The site on this archaeal TfoX N-terminal domain-containing protein posed a mixed chemical problem. Methionines, leucines and tyrosines offered greasy surface, but they lay among charged side chains and a glycine-rich loop that presented mostly backbone. A binder had to cover the nonpolar parts without burying polar groups unpartnered.

Target sequence: MPSGANSLEKVRSVLPEITARKMMGEYLLYMDGILFGGIYDDRLLLKITKASSTMLKEYDSALPYDGGGEMILFSEPYDEELLKKVVMAMVPELRK

The starting minibinder, 91 residues long: DEELEEYLESVETMIEYFELEAENGIKGDYEIAAFGLRILKSMAASDKFSEAQKKEIRSLIKAYKVAYKNGDFAAMAEIFKKVRKIVRAAQ

Predicted structure:
């Protein structure tokens, strides 16, 4: 299902520095030009990295769509400080 | 046309992704490549394209699956550039 602009606004309220690219009704999310996750069916999904898997052990996994790779579901209500910390830790890992 | 504009935006995103970000060796980017297949299948089913255009899209889907299996991101980018021409021609 497509994702709404309200879902993107919620994420931007916590991470105002991100950019987003719309793709077939979903959103790809970038921090400092680095793709770290997306909004799929109004769900914030984060790539699995050493940082995200370590910091988000209590979070469930989910598929962005049938046939996609597993991601971490950062469920609402957002723990805003945790979200900021995990995304900032992920960026250097994904940049290389 | 809103549907064609949405396809063009998605296709441009995929080209940029494959050319720039995939060359940096980012693990797990295969999810975005799999999403690219969903875009192509949606186009092949859309009434915005002629039957000749849909036939070409289906041929490109076959090539895309091969490139995907081989991890050939440059080939996937080239396929989406051909798709971009089809979308632009339909506008």
């Amino acid at each position: 299902m497509p994702s709404g602009a309200n879902s993107l606004e919620k994420v931007r309220s916590v991470l105002p520095e991100i950019t987003a690219r719309k793709m077939m009704g979903e959103y790809l999310l970038y921090m400092d030009g680095i793709l770290f996750g997306g909004i799929y069916d109004d769900r914030l999904l984060l790539k699995i990295t050493k940082a995200s898997s370590t910091m988000l052990k209590e979070y469930d996994s989910a598929l962005p769509y049938d046939g996609g790779g597993e991601m971490i579901l950062f469920s609402e209500p957002y723990d805003e400080e945790l979200l900021k910390k995990v995304v900032m830790a992920m960026v250097p890992e994904l940049r290389k | 046309d809103e549907e064609l504009e949405e396809y063009l935006e998605s296709v441009e995103t995929m080209i940029e992704y494959f050319e720039l970000e995939a060359e940096n060796g980012i693990k797990g980017d295969y999810e975005i490549a799999a999403f690219g297949l969903r875009i192509l299948k949606s186009m092949a089913a859309s009434d915005k394209f002629s039957e000749a255009q849909k036939k070409e899209i289906r041929s490109l889907i076959k090539a895309y699956k091969v490139a995907y299996k081989n991890g050939d991101f440059a080939a996937m980018a080239e396929i989406f550039k051909k798709v971009r021409k089809i979308v632009r021609a339909a506008q």

All structures and effects described here came from computational prediction and assessment of the interface, not from experiment. Each variant was made from, and compared with, the best design so far, called the incumbent.

## Variant 1

E6M was predicted to improve binding greatly, and became the incumbent. The starting design could not be placed reliably on the target, whereas the new Met6, in the binder's first helix, lay against target Met24. A flexible nonpolar side chain probably suited that methionine better than a carboxylate had.

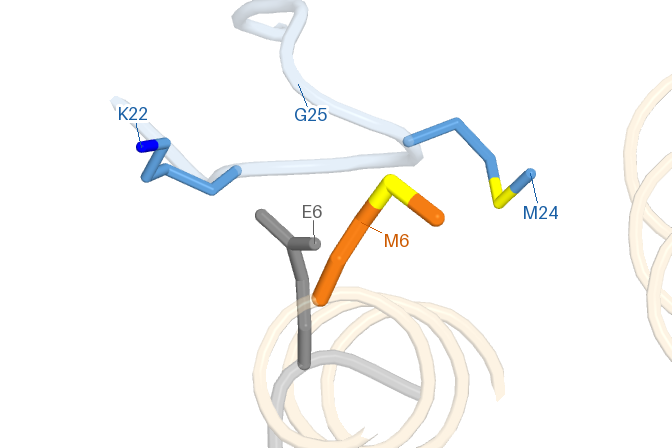
E6M beside target Lys22, Met24 and Gly25, with the old side chain gray, the new one orange and target residues blue. The close-ups each come from a single predicted structure, whose polar contacts are dashed; the text counts only contacts that most of the models share.

## Variant 2

Y17T brought a large predicted improvement in binding and was kept. Tyr17, in the first helix, had only grazed target Tyr30, but threonine hydrogen-bonded to it. Binder Thr13, Leu20 and Asn24 also gained contact with target Leu28, Tyr30 and Ile34, respectively, suggesting that the smaller residue let the helix settle closer.

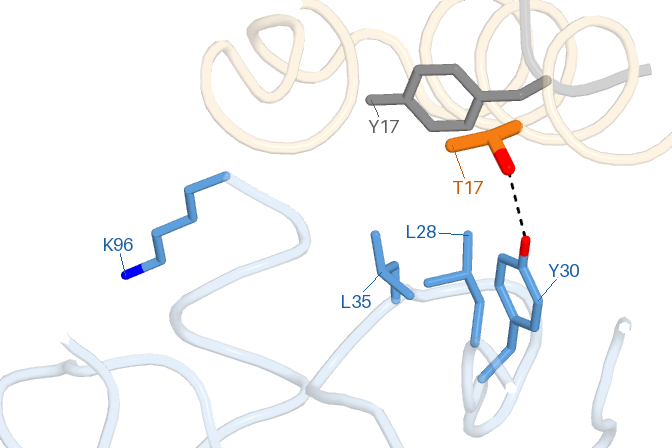
Y17T with target Leu28, Tyr30 and Leu35.

## Variant 3

E31W+F35L+R38K+I39F, all in the second helix, was predicted to impair binding severely and was dropped. Trp31 reached target Leu35, Lys47 and Met71 but gave up glutamate's hydrogen bond to the target's Gly69 backbone. Binder Leu35 lost touch with target Met24, Lys38 lacked arginine's bond to the target's Asp66 backbone, and Phe39 kept isoleucine's partners. Binder Tyr7 and Ser10 also left target Met24, so the reshaped second helix may have displaced the first.

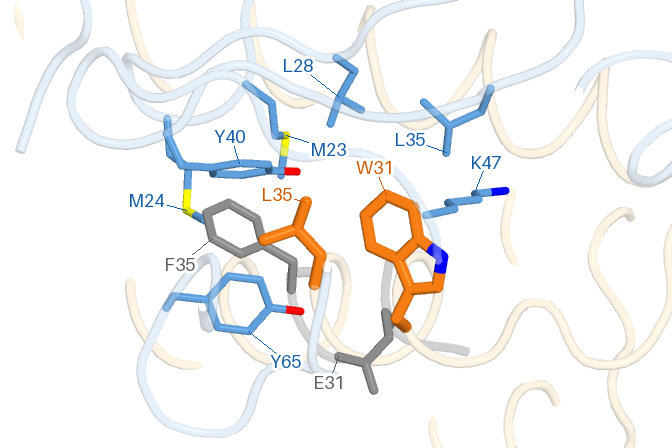
E31W and F35L among target Met23, Met24, Leu35, Lys47 and Tyr65.

## Variant 4

With A34R+I39V, binding was predicted to improve, and the pair was carried forward. In the second helix, Ala34 had lacked a steady partner, while arginine brushed target Tyr65, Gly67 and Gly69. Val39 retained isoleucine's contacts with target Met23 and Met24, and binder Phe35 gained target Tyr40. A slightly closer fit was plausible, but neither substitution was tested alone.

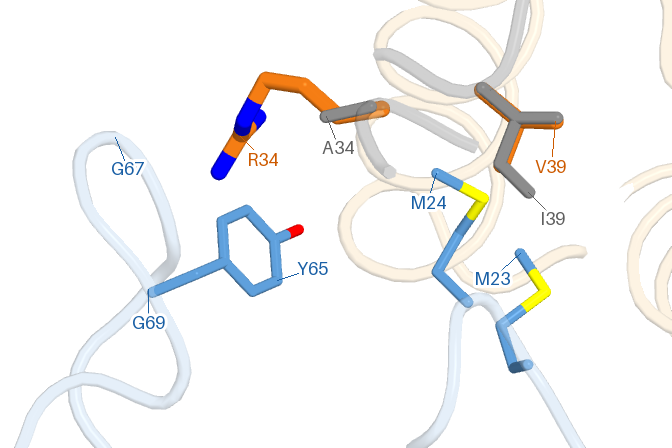
I39V and A34R near target Met23, Met24, Tyr65, Gly67 and Gly69.

## Variant 5

S10G sharply impaired predicted binding and was rejected. Ser10, in the first helix, had nestled against target Met23 and Met24 and hydrogen-bonded to the latter's backbone. Glycine kept only a faint touch on target Met23. Losing that bond probably loosened the helix, as might glycine's poor helix propensity.

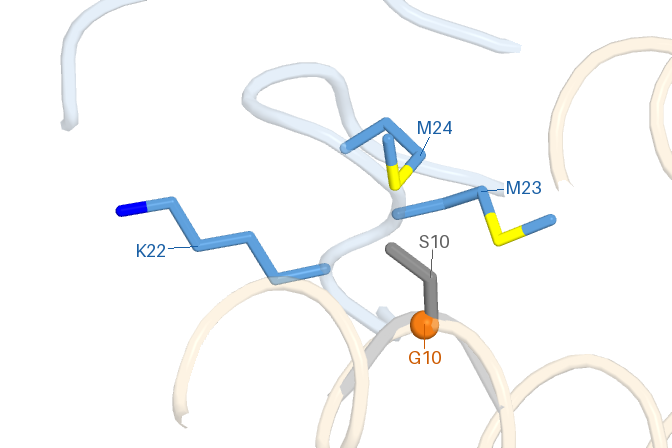
S10G next to target Lys22, Met23 and Met24.

## Variant 6

L20N was predicted to impair binding, so the incumbent stood. Leu20, late in the first helix, had covered target Tyr30 and Gly33. Asparagine hydrogen-bonded to that glycine's backbone but left the ring, and binder Asn24 and Ile26 lost target Ile34 and Arg95, respectively. The new bond apparently did not repay the lost nonpolar contact.

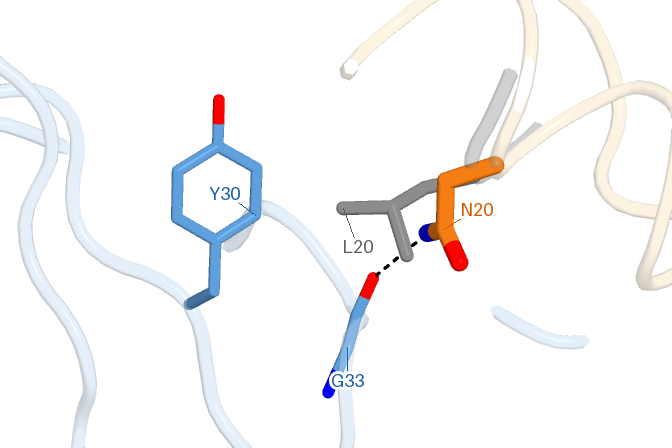
L20N with target Tyr30 and Gly33.

## Variant 7

E9K+S10T+N24Q+E31V was predicted to impair binding badly and was discarded. No dependable binding arrangement emerged, so the new contacts could not be read. Previously, binder Glu9 had touched target Lys22, Asn24 had touched target Ile34, and Ser10 and Glu31 had hydrogen-bonded to target backbone. Charge repulsion from Lys9 or disruption of those bonds could have contributed.

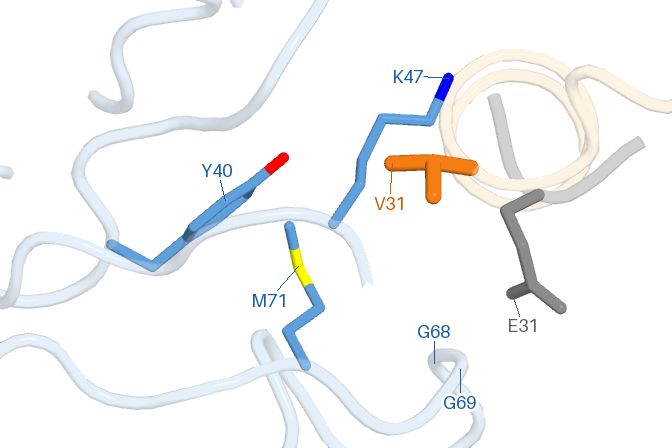
E31V with target Tyr40, Lys47, Gly68 and Gly69.

## Variant 8

A large predicted impairment of binding followed D29F, which was not kept. Asp29, in the loop between the first two helices, had formed a salt bridge with target Lys47. Phenylalanine found no lasting partner, and binder Ile26 and Ile32 came away from target Arg95 and Leu35, respectively. The charge pair seemed to hold this whole loop in place.

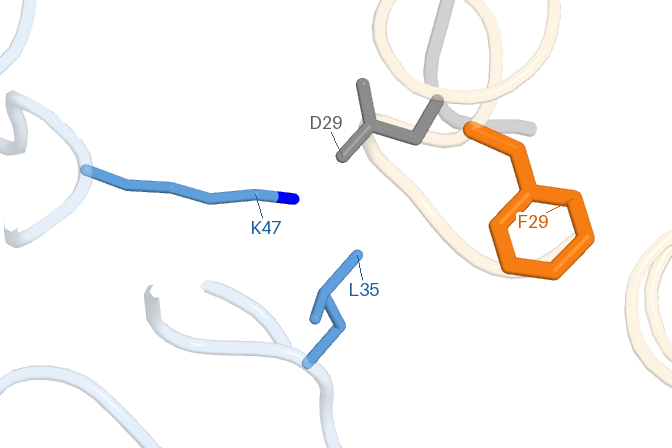
D29F near target Leu35 and Lys47.

## Variant 9

F35V+R38Y was predicted to impair binding strongly and was set aside. Val35 kept target Met23 and Tyr65 but lost phenylalanine's reach to target Met24 and Tyr40. Tyr38 added both methionines to arginine's contact with target Tyr65. Meanwhile binder Thr13 and Met14 left target Met23, and Leu20 left target Tyr30, so moving the aromatic ring may have unsettled the first helix.

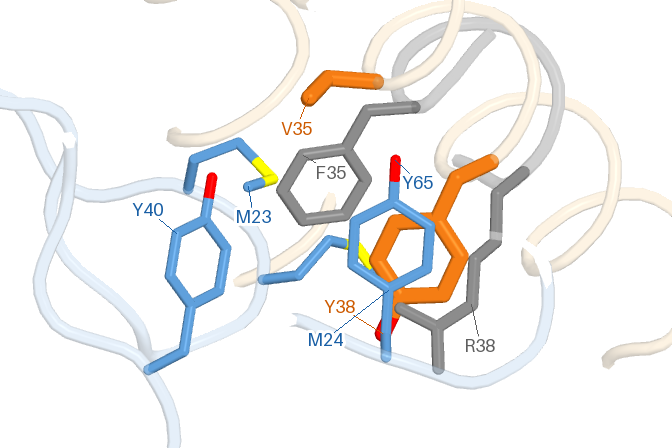
F35V and R38Y against target Met23, Met24, Tyr40 and Tyr65.

## Variant 10

For I26L+R38Y, the prediction was greatly impaired binding, and the incumbent stayed. Leu26, in the binder's loop, still met target Ile34 and Arg95, and Tyr38 met target Tyr65 as arginine had. Binder Asn24 lost target Ile34, while Phe35 gained contacts. These modest shifts did not explain so large a drop.

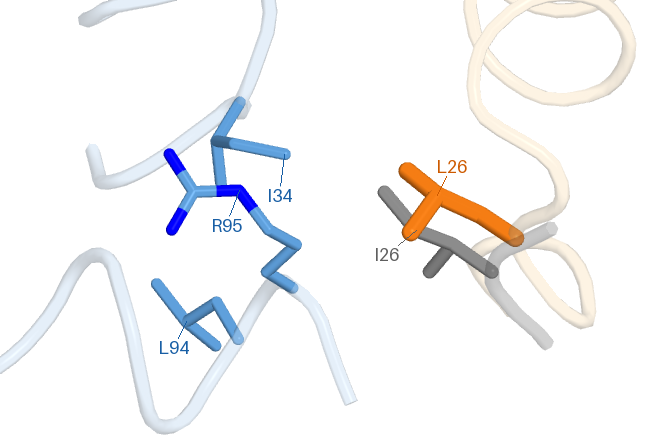
I26L with target Ile34, Leu94 and Arg95.

## Variant 11

E9D left predicted binding essentially unchanged and was not adopted. Both acids rested against target Lys22 from the first helix, so side-chain length seemed to matter little there.

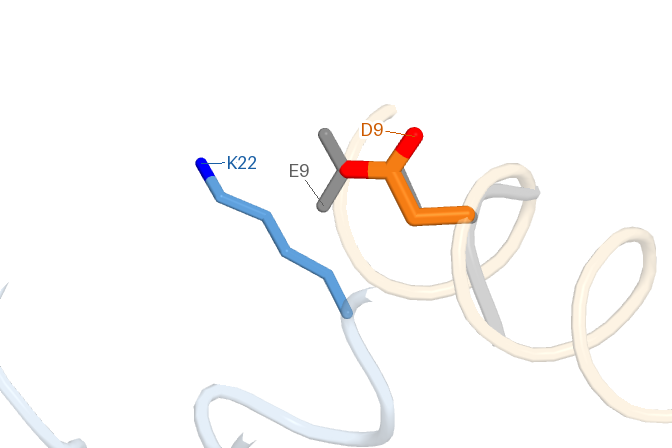
E9D beside target Lys22.

## Variant 12

I15V+F35V+R38Y+S42R was predicted to improve binding and became the incumbent. Val35 and Tyr38 covered the same target residues as in variant 9, and the Val35 backbone now hydrogen-bonded to target Tyr65. Further along the second helix, Arg42 leaned on target Met24, which serine had only skimmed. Position 15 had no steady target contact before or after.

Since F35V+R38Y alone had fared badly on the same incumbent, the additional two substitutions made the difference. Arg42, whose long aliphatic stem could cover methionine, was the likelier contributor, although an indirect effect of Val15 could not be excluded.

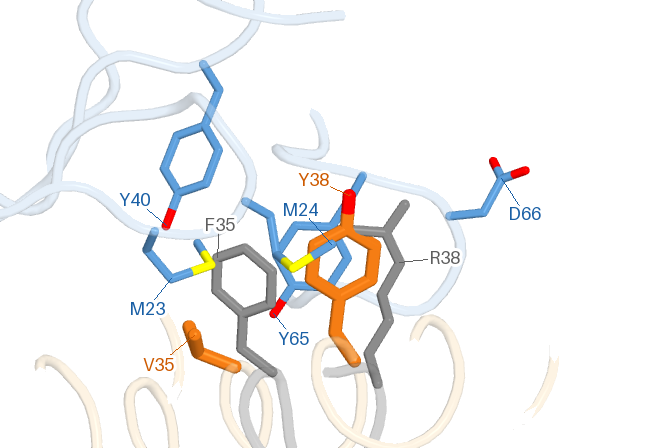
F35V and R38Y with target Met23, Met24, Tyr40, Tyr65 and Asp66.

## Variant 13

I26L by itself was predicted to impair binding heavily and was rejected. Leucine lost isoleucine's hold on target Ile34 and Arg95, and binder Ser10, Thr13 and Leu20 each shed a contact. Both variants carrying Leu26 fared badly, though only this one lost those loop contacts. Isoleucine's beta branch may therefore have helped shape the loop.

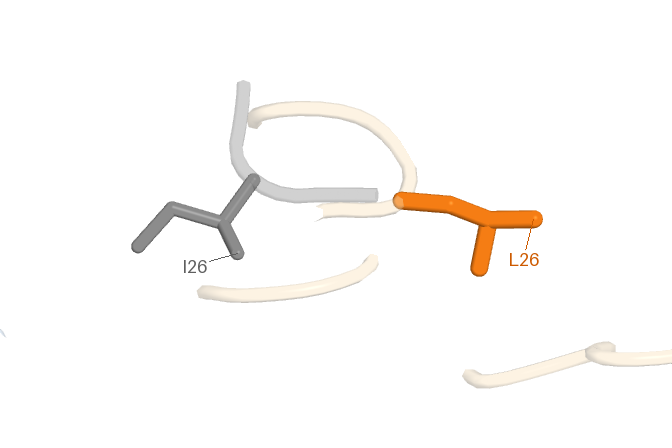
I26L, with the old binder laid onto the new pose and no target residue near enough to draw.

## Variant 14

Binding was predicted to be much impaired by S10G+L20N, which was dropped. Gly10 again lacked serine's bond to the target's Met24 backbone, and this time Asn20 made no steady contact in place of leucine's. Binder Thr17 also lost its bond to target Tyr30. The result agreed with both single substitutions, suggesting that the first helix needed both footholds.

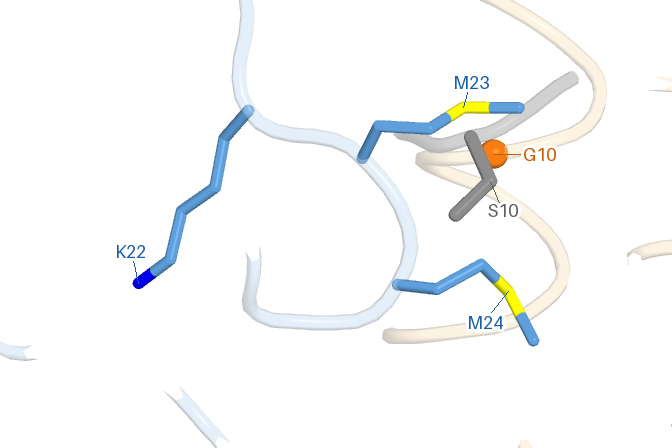
S10G near target Lys22, Met23 and Met24.

## Variant 15

E31D made no appreciable difference to predicted binding, so Glu31 stayed. Glutamate had lain against target Lys47, and aspartate added a salt bridge to it, while binder Ser10 lost contact with target Met23. The extra charge pair perhaps offered little because binder Asp29 already engaged that lysine.

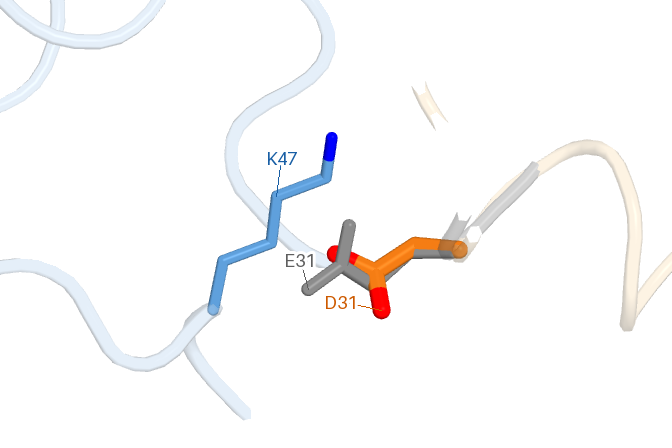
E31D beside target Lys47.

## Variant 16

S10F+L20V+E31W+Y38T was predicted to impair binding by a wide margin and was discarded. Phe10 still touched target Met23 and Met24 but could not make serine's hydrogen bond. Val20 lost target Tyr30 and only grazed target Gly33, while Thr38 gave up tyrosine's contacts altogether. Trp31 spread beyond target Lys47 onto Leu28, Leu35, Tyr40 and Met71, but that added surface evidently did not offset the combined changes.

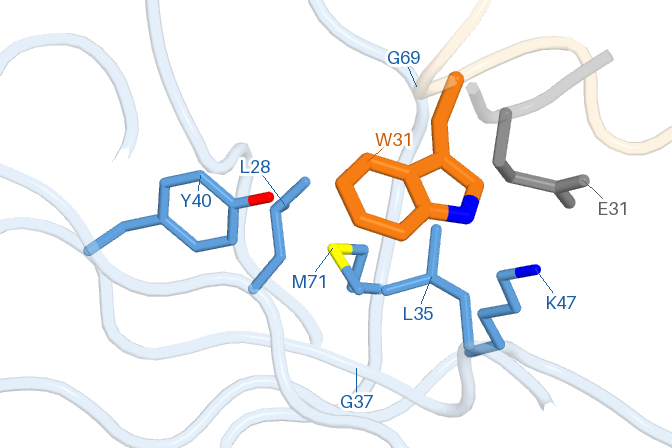
E31W among target Leu28, Leu35, Tyr40, Lys47 and Met71.

## The resulting design

Variant 12 was the overall best, carrying E6M+I15V+Y17T+A34R+F35V+R38Y+I39V+S42R. It had a confidently modelled interface and far better predicted binding than the start.

Final sequence: DEELEMYLESVETMVETFELEAENGIKGDYEIARVGLYVLKRMAASDKFSEAQKKEIRSLIKAYKVAYKNGDFAAMAEIFKKVRKIVRAAQ

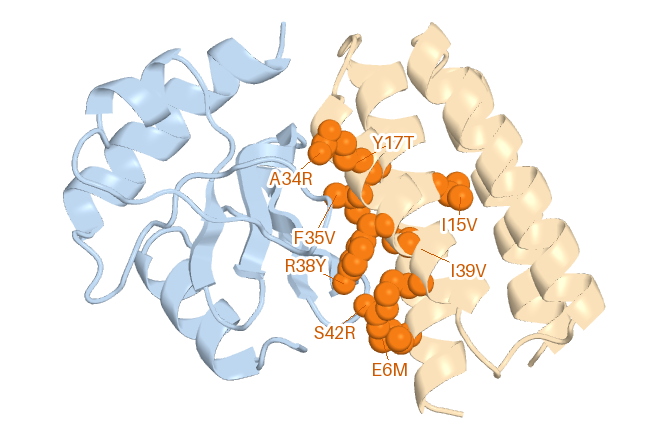
The final complex, with the target pale blue, the binder pale orange and side chains that differ from the start as orange spheres.

The predictions favored enclosing target Met23 and Met24 between two helices. Binder Met6, Tyr7, Val35, Tyr38, Val39 and Arg42 supplied that cover, with Val35 and Tyr38 also meeting target Tyr65. That valine and tyrosine pair helped only in the company of Val15 and Arg42.

Along the first helix, the models preferred small hydroxyl residues at 10 and 17, with serine bonding to the target's Met24 backbone and threonine to target Tyr30. They also favored leucine at 20 over that ring, and binder Glu16 paired with target Arg21. In the loop, they favored isoleucine at 26 against target Ile34 and Arg95, and aspartate at 29 facing target Lys47. Either acid served at binder positions 9 and 31.

The predictions argued against glycine at 10, asparagine at 20, leucine at 26 and phenylalanine at 29. Tryptophan at 31 appeared only in poorly performing combinations and was never isolated. Overall, they favored well-placed polar partners around a snug nonpolar patch, rather than added bulk at the expense of those partners.